# Side-chain replacements in a minibinder against a TetR-like regulator

The target is a putative TetR-like transcriptional regulator from Vibrio, or possibly one domain of it.

Target sequence: MRLSKTKLKIIEAANTLFYQQGYEHTALSQIANEVGISKGNFYHHYKTKDDILEAVLNQRLVMVEEALVSWESEHKQPELRIRSFIQSAVATQSQTQKFGCPIGSLTAELNKLTHPSQNEMKRFFALFRNWLSKQFEELGFQSQADQYAVHLITQSQGAALLAQTFEDESIVSEQAERMESWLSELIERKTS

Starting minibinder: MTLREQLDEVADRYADKMGLTPEQRESLKRMFRRIAERTGIDDAGDVALFASALLGLFLLPAQ

The two are predicted to dock like this:
């Protein structure tokens, strides 16, 4: 991926607008205005909103992959890696109560629009699902690993939706505590 | 001053702002270096801009 400074600013502005007000509601002129460039200069870099969405999704995908690598390098124990996933939701709960999950909300929007990029959103969930499943396999839950991975993703998405709906970030931290307790109980039962 | 040193300085500023632990700070530095390598971005501020557009599941957007 090759990015000029102007393309980076366009991607960052678009990423924010797509998250905060939705893909469909974001006009190219809004992105250009946010960057502080003319419409003509903007079109020199990107021709369509779909081209910008592809660039935003590529950037988001890089960042998901990098977060997973970082959690692996921060913790060698799979339990602590899973806790990093859970706690990442808490770290962003103030944004989540306003705008929801950037992955889940965009997924729902693109599905409703029957947008071609809806299939690309599967890659985000697959990354978390496969990564979490690997951690549960390393904990010794080979036959249940995928089910447990899906459970955590489901709880995270539900927490984000409700926190946004009720404008209450504490729903995120409360559900994170439940996920933490669930994980602890699961591990304790296995080693008892 | 090398790009790596500039990346480390930018990462340190973000880590201070976010109150990251020492382990999280070093992890952030490695992340910025990997982003620079895989994207070809050669300016530390631009790497930080790329990273600042994080998904809601990551530490950097929390303010």
């Amino acid at each position: 991926m090759r990015l000029s400074k102007t393309k980076l600013k366009i991607i960052e502005a678009a990423n924010t607008l797509f998250y905060q007000q939705g893909y469909e509601h974001t006009a190219l002129s809004q992105i250009a205005n946010e960057v502080g460039i003319s419409k003509g200069n903007f079109y020199h870099h990107y021709k369509t909103k779909d081209d910008i969405l592809e660039a935003v999704l590529n950037q988001r995908l890089v960042m998901v992959e990098e977060a997973l690598v970082s959690w692996e390098s921060e913790h060698k124990q799979p339990e602590l890696r899973i806790r990093s996933f859970i706690q990442s939701a808490v770290a962003t709960q103030s944004q989540t109560q306003k705008f929801g999950c950037p992955i889940g909300s965009l997924t729902a929007e693109l599905n409703k629009l029957t947008h071609p990029s809806q299939n690309e959103m599967k890659r985000f969930f697959a990354l978390f699902r496969n990564w979490l499943s690997k951690q549960f396999e390393e904990l010794g839950f080979q036959s249940q690993a995928d089910q447990y991975a899906v459970h955590l993703i489901t709880q995270s998405q539900g927490a984000a939706l409700l926190a946004q709906t009720f404008e209450d970030e504490s729903i995120v931290s409360e559900q994170a505590e439940r996920m933490e307790s669930w994980l602890s109980e699961l591990i304790e039962r296995k080693t008892s | 001053m090398t790009l790596r040193e500039q990346l480390d300085e930018v990462a340190d500023r973000y880590a201070d702002k976010m109150g990251l632990t020492p382990e999280q700070r070093e992890s952030l530095k490695r992340m910025f270096r990997r982003i620079a390598e895989r994207t070809g971005i050669d300016d530390a501020g631009d790497v930080a801009l790329f990273a600042s557009a994080l998904l809601g599941l990551f530490l950097l957007p929390a303010q």

Every structure and effect described here is computed, resting on a prediction of the interface rather than on measurement.

## Leu57Ile

The Leu57Ile mutant is predicted to bind as strongly as the starting design, which remains the template. Leu57, in the binder's third helix, only grazes target Ser88 and Thr92, whereas isoleucine rests against target Pro102. Moving the branch point of the side chain changes its partner without evident benefit.

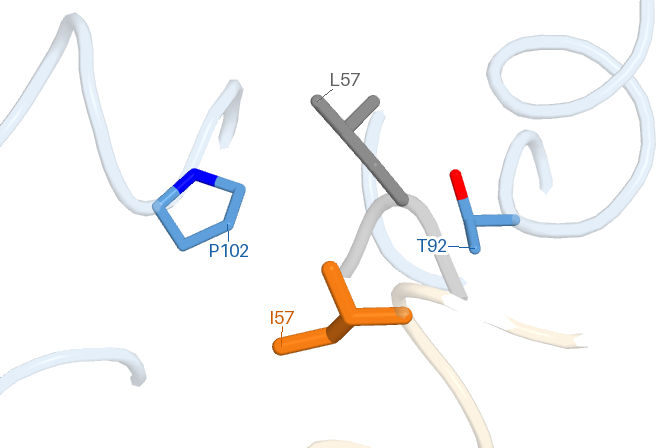
Leu57Ile near target Thr92 and Pro102, with the old side chain gray, the new one orange and target residues blue. The close-ups each come from a single predicted structure, whose polar contacts are dashed; the text counts only contacts that most of the models share.

## Ala62Asp

With Ala62Asp, the modelled grip is about the same, and the template stands. Ala62, in the binder's C-terminal loop, lies against target Ala91, while aspartate finds no lasting partner. Elsewhere, binder Asp42 gains a salt bridge to target Arg2, so either both changes are minor or they cancel.

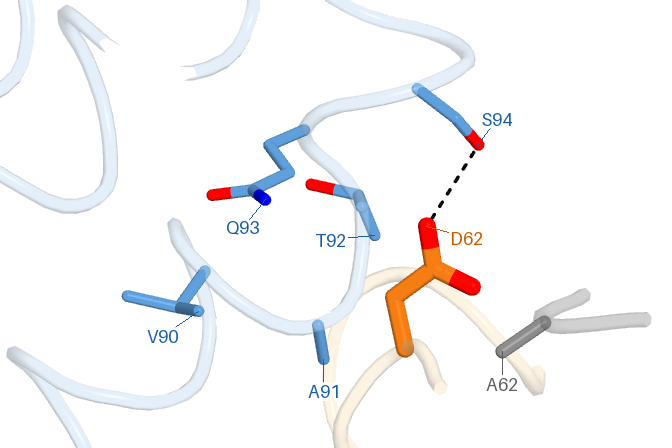
Ala62Asp beside target residues Val90 to Ser94.

## Glu23Gln, Arg34Gln and Pro61Ala

These replacements yield a binder expected to hold less firmly than the template, and they are dropped. No reliable bound structure emerges. In the template, binder Glu23 only brushes target Glu74 and Pro61 has no steady partner, but Arg34, in the second helix, touches target Glu66 and Val69, forms a salt bridge with Glu66 and hydrogen-bonds to Ser70. Losing its charge is a plausible cause, though not an isolated one.

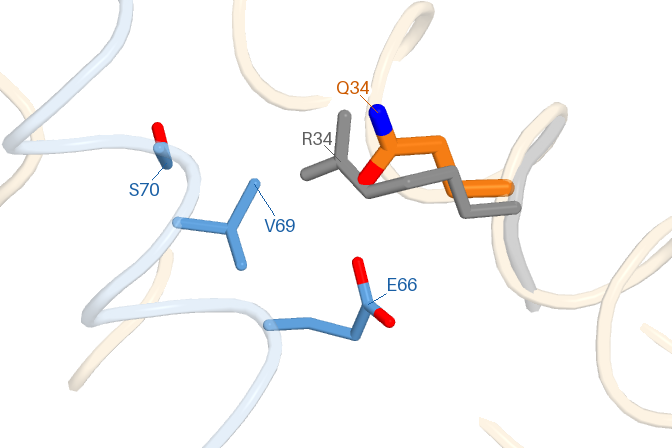
Arg34Gln with target Glu66, Val69 and Ser70.

## Phe58Tyr

Predicted binding of the Phe58Tyr mutant matches that of the template, which is retained. Phe58, in the binder's third helix, lies on target Met63, Val64 and Ala67, while tyrosine only skims Ala67 and Trp71. Close packing of this ring appears dispensable.

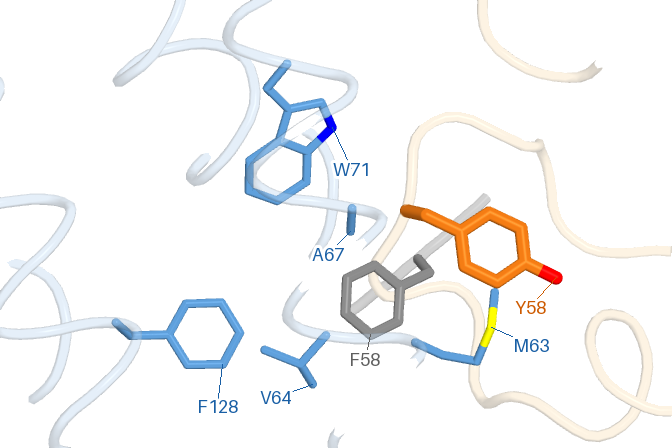
Phe58Tyr among target Met63, Val64, Ala67, Trp71 and Phe128.

## Arg38Lys, Leu54Tyr and Ala62Val

With these replacements, the computed grip is about the same, and none is adopted. Lysine at binder position 38 keeps the salt bridges to target Glu65 and Glu66 but gives up Val62. Binder Leu54 touches only target Met63, whereas tyrosine also reaches Gln59 and Arg60 and hydrogen-bonds to Asn15. The new valine loses target Ala91, and binder Ser27 and Leu49 lose their packing on target Glu74 and Glu12, respectively. Gains and losses may balance.

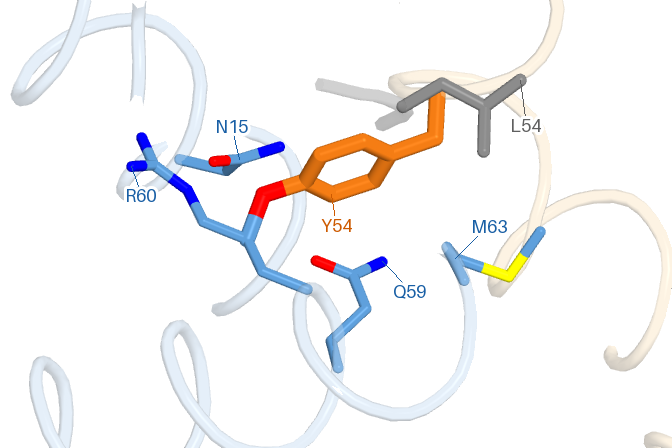
Leu54Tyr with target Asn15, Gln59, Arg60 and Met63.

## Leu49Ala and Phe58Leu

This pair yields a weaker predicted grip and no dependable bound structure, so the template is kept. Binder Leu49 spans target Leu8, Lys9 and Glu12, a reach that alanine lacks, and leucine replaces the ring lying on target Met63, Val64 and Ala67. Trimming two hydrophobic side chains may remove too much buried surface, but their shares cannot be separated.

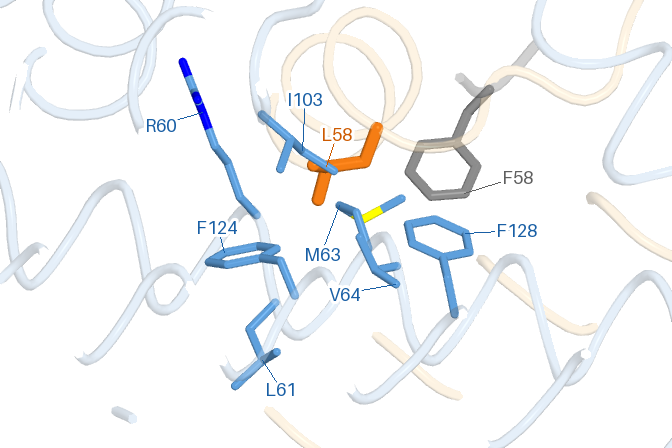
Phe58Leu laid onto the template's pose, near target Arg60, Leu61, Met63 and Val64.

## Leu54Tyr and Phe58Ile

The Leu54Tyr and Phe58Ile mutant is predicted to bind more strongly and becomes the template. The binder shifts on the target. Its Tyr54 adds target Arg60 to the existing Met63 contact, while Ile58 keeps Ala67, leaves Met63 and Val64, and makes a backbone hydrogen bond to Trp71. Binder Leu57 now settles against target Ser88 and Thr92, although binder Ser27 loses target Glu74 and Arg34 loses its bond to target Ser70. The pair may seat the third helix better, but neither replacement can claim the gain alone.

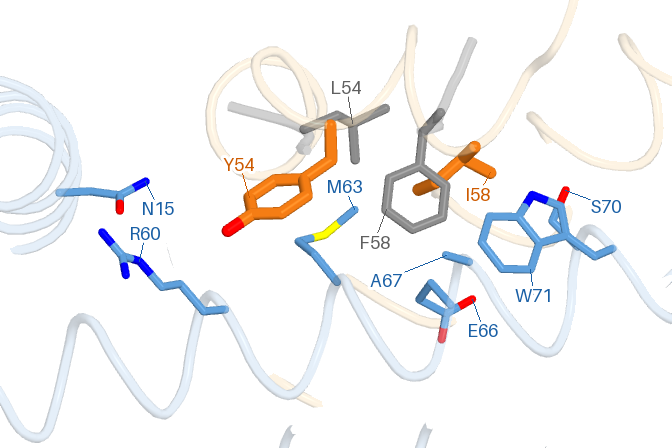
Phe58Ile and Leu54Tyr with target Asn15, Arg60, Met63, Ala67 and Trp71, the old binder laid onto the new pose.

## Phe50Val

With Phe50Val, the modelled grip is far worse, and the mutant is discarded. Phe50, in the binder's third helix, contacts target Leu8, Gln59, Val62 and Met63 and makes a backbone hydrogen bond to Gln59. With valine, no binding mode is predicted with confidence. A short, branched side chain probably cannot cover this largely hydrophobic patch, which marks the ring as an anchor.

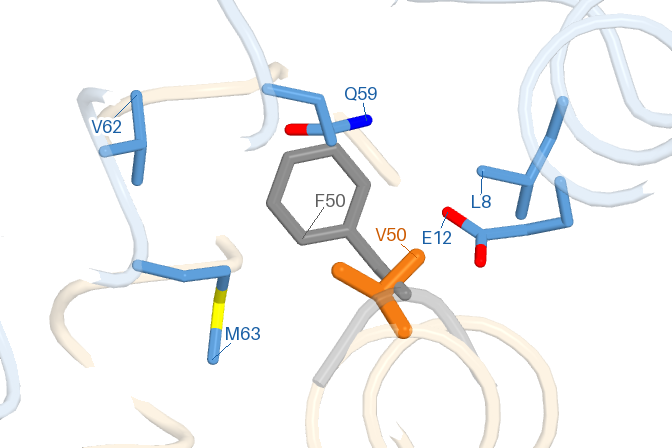
Phe50Val facing target Leu8, Glu12, Gln59, Val62 and Met63.

## Arg34Val, Leu57Ala and Leu59Ser

Together these yield a binder expected to hold far less firmly, with no trustworthy placement, and the template stays. In the template, binder Arg34 pairs with target Glu66, Leu57 lies on target Ser88 and Thr92, and Leu59, in the terminal loop, grazes target Ser70. Valine cannot form the salt bridge, but with both leucines also replaced, this mutant alone cannot locate the cause.

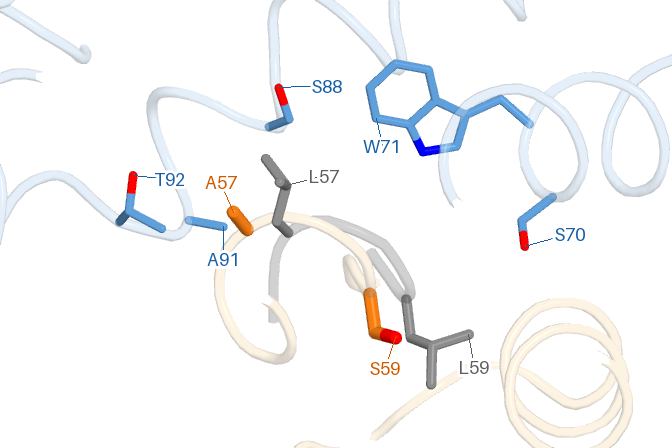
Leu57Ala and Leu59Ser near target Ser70, Trp71, Ser88, Ala91 and Thr92.

## Arg34Lys and Leu57Val

Predicted binding of the Arg34Lys and Leu57Val mutant is far weaker than the template's, and it is set aside. Its position on the target is unresolved. Lysine keeps the charge that faces target Glu66 but lacks arginine's flat, multiply hydrogen-bonding guanidinium group. Valine, facing target Ser88 and Thr92, branches close to the backbone and suits a helix less well than leucine. Either could contribute.

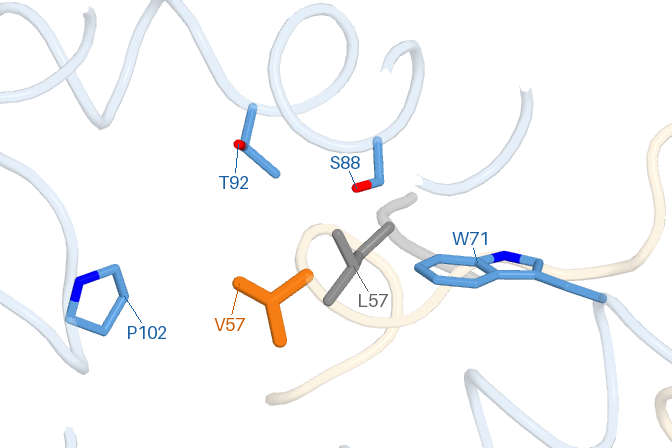
Leu57Val laid onto the template's pose, with target Trp71, Ser88, Thr92 and Pro102.

## Leu57Ala

With Leu57Ala alone, the computed grip is far better, and this mutant becomes the template. Where leucine presses on target Ser88 and Thr92, alanine lightly touches those residues, Trp71 and Ala91. The contacts do not explain the gain by themselves, though a small, helix-favoring residue may relieve crowding. The earlier loss with this same alanine therefore points to Arg34Val, Leu59Ser or both.

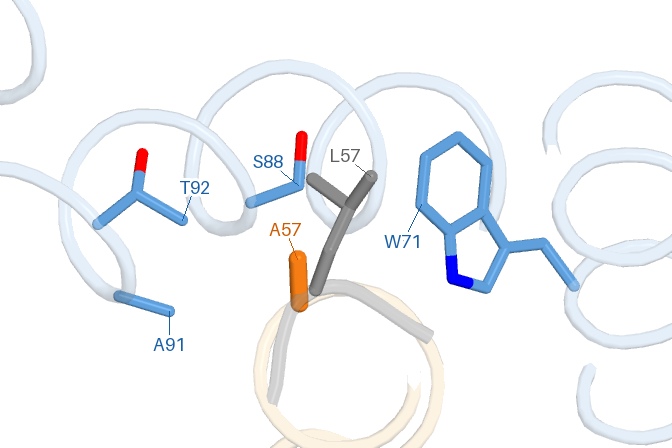
Leu57Ala with target Trp71, Ser88, Ala91 and Thr92.

## Glu23Gln, Ser27Ile and Arg38Lys

These second-helix replacements yield a firmer predicted grip, and all pass into the template. Binder Glu23 has no steady partner, whereas glutamine lies against target Glu74 and hydrogen-bonds to the backbone of Ser73 and Glu74. Removing a negative charge beside a glutamate plausibly helps. Binder Ile27 trades serine's hydrogen bond to target Ser70 for packing across Ser70, Ser73 and Glu74. Binder Lys38 keeps the salt bridges to target Glu65 and Glu66 while releasing Val62.

The gain belongs to the set, and comes despite binder Gln24, Arg30 and Leu60 losing contacts with target Glu74, Ser73 and Ser84, respectively.

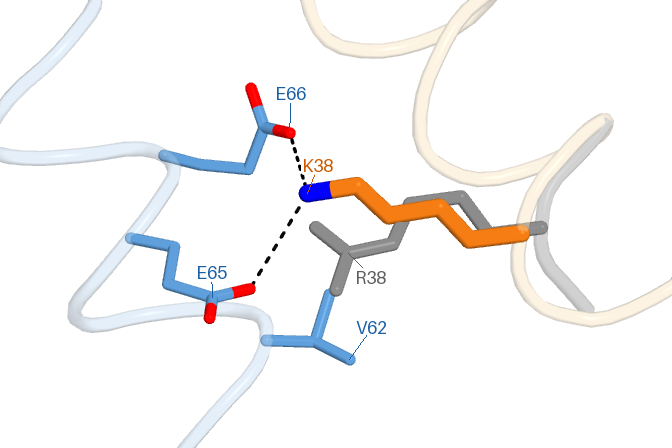
Arg38Lys with target Val62, Glu65 and Glu66.

## Gly56Ala and Ala62Val

The Gly56Ala and Ala62Val mutant is predicted to bind less strongly and is not carried forward. Binder position 56, in the third helix, only skims target Ala91 with either residue, and the previously unengaged position 62 now meets target His75. Binder Leu49 replaces Ile41 against target Leu8. These small changes offer no clear explanation.

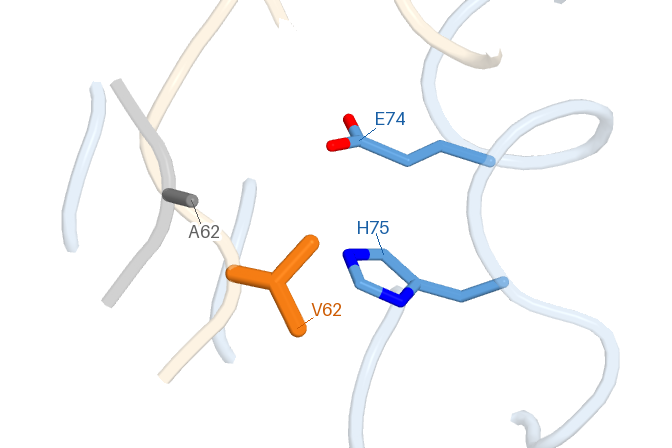
Ala62Val near target Glu74 and His75.

## Ala62Val

With Ala62Val alone, the modelled grip is about the same, and the template is unchanged. Neither residue holds a steady contact, and binder Leu49 again takes over target Leu8 from Ile41. This implicates Gly56Ala in the preceding loss, perhaps because there is little room for an added methyl group.

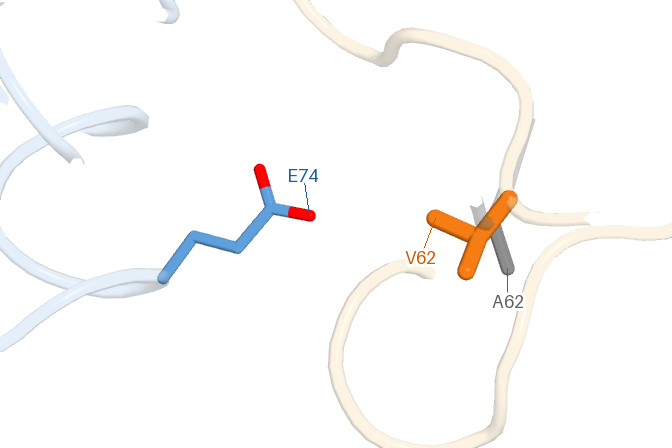
Ala62Val near target Glu74.

## Met31Phe, Ile41Val and Phe50Tyr

This combination yields a binder expected to grip far less firmly, without a credible bound structure, and it is rejected. In the template, binder Met31 lies against target Glu66, the loop residue Ile41 against target Leu3 and Leu8, and Phe50 against target Leu3, Gln59, Val62 and Met63. A hydroxyl may be costly in that hydrophobic patch, but the rigid ring at position 31 or the shorter side chain at 41 could also be responsible.

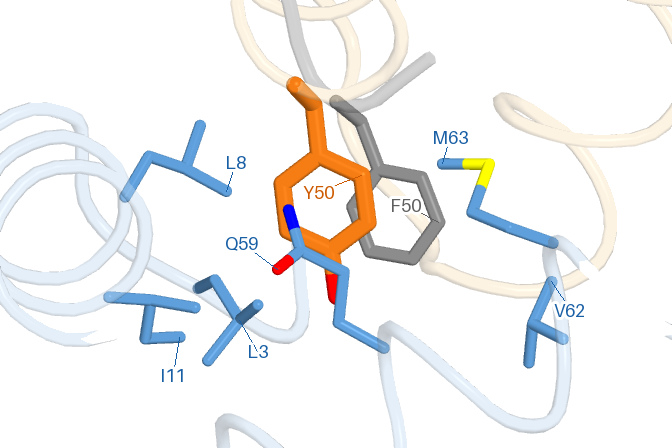
Phe50Tyr among target Leu3, Leu8, Ile11, Gln59, Val62 and Met63.

## Gln23Ser, Ala51Leu and Tyr54Gly

Predicted binding of this mutant is far weaker, so the template is retained. Serine at binder position 23 loses glutamine's hold on target Ser73 and Glu74. Leucine at 51 touches target Met63, as alanine does. Glycine at 54 forfeits tyrosine's packing on Met63 and hydrogen bond to target Asn15, and may loosen the helix.

Binder Ile58 and Leu60 also lose their links to target Trp71 and Gln87. New contacts from binder Ala53, Leu55 and Leu59, to target Glu12, Pro102 and Met63 respectively, evidently do not compensate. No single replacement can be blamed.

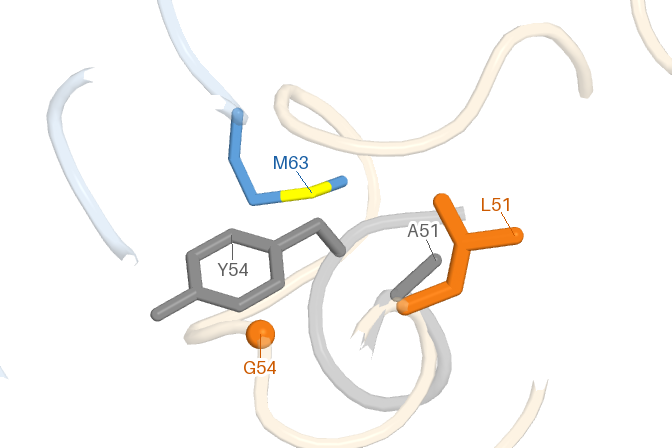
Tyr54Gly and Ala51Leu beside target Met63, the old binder laid onto the new pose.

## The final design

The best design carries Glu23Gln, Ser27Ile, Arg38Lys, Leu54Tyr, Leu57Ala and Phe58Ile. Its interface is modelled with confidence, and it is predicted to bind far more strongly than the starting design.

Final sequence: MTLREQLDEVADRYADKMGLTPQQREILKRMFRRIAEKTGIDDAGDVALFASAYLGAILLPAQ

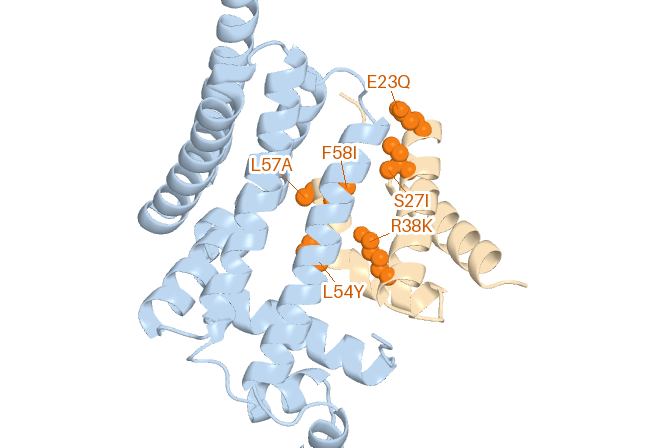
The final complex, with the target pale blue, the binder pale orange and side chains that differ from the start as orange spheres.

## What the target asks of a binder

The predictions favor a hydrophobic center on target Leu3, Gln59, Val62 and Met63, covered by phenylalanine at binder position 50. Along the same helix they favor tyrosine at 54, reaching target Met63 and Asn15, paired with isoleucine at 58, by target Ala67 and Trp71. Small residues are preferred between them, with glycine at 56 and especially alanine at 57.

On the binder's second helix, the favored arrangement sets positive charges against target Glu65 and Glu66, with arginine at 34 and lysine or arginine at 38. Glutamine at 23 and isoleucine at 27 cover the target's Ser70 to Glu74 stretch, though their support comes from combined replacements. Binder position 62 matters little.

The predictions argue most directly against shrinking binder Phe50 or keeping leucine at 57. They also caution against enlarging Gly56, stripping the side chain from position 54 or replacing Arg34, which is never changed alone but whose every replacement accompanies weaker predicted binding.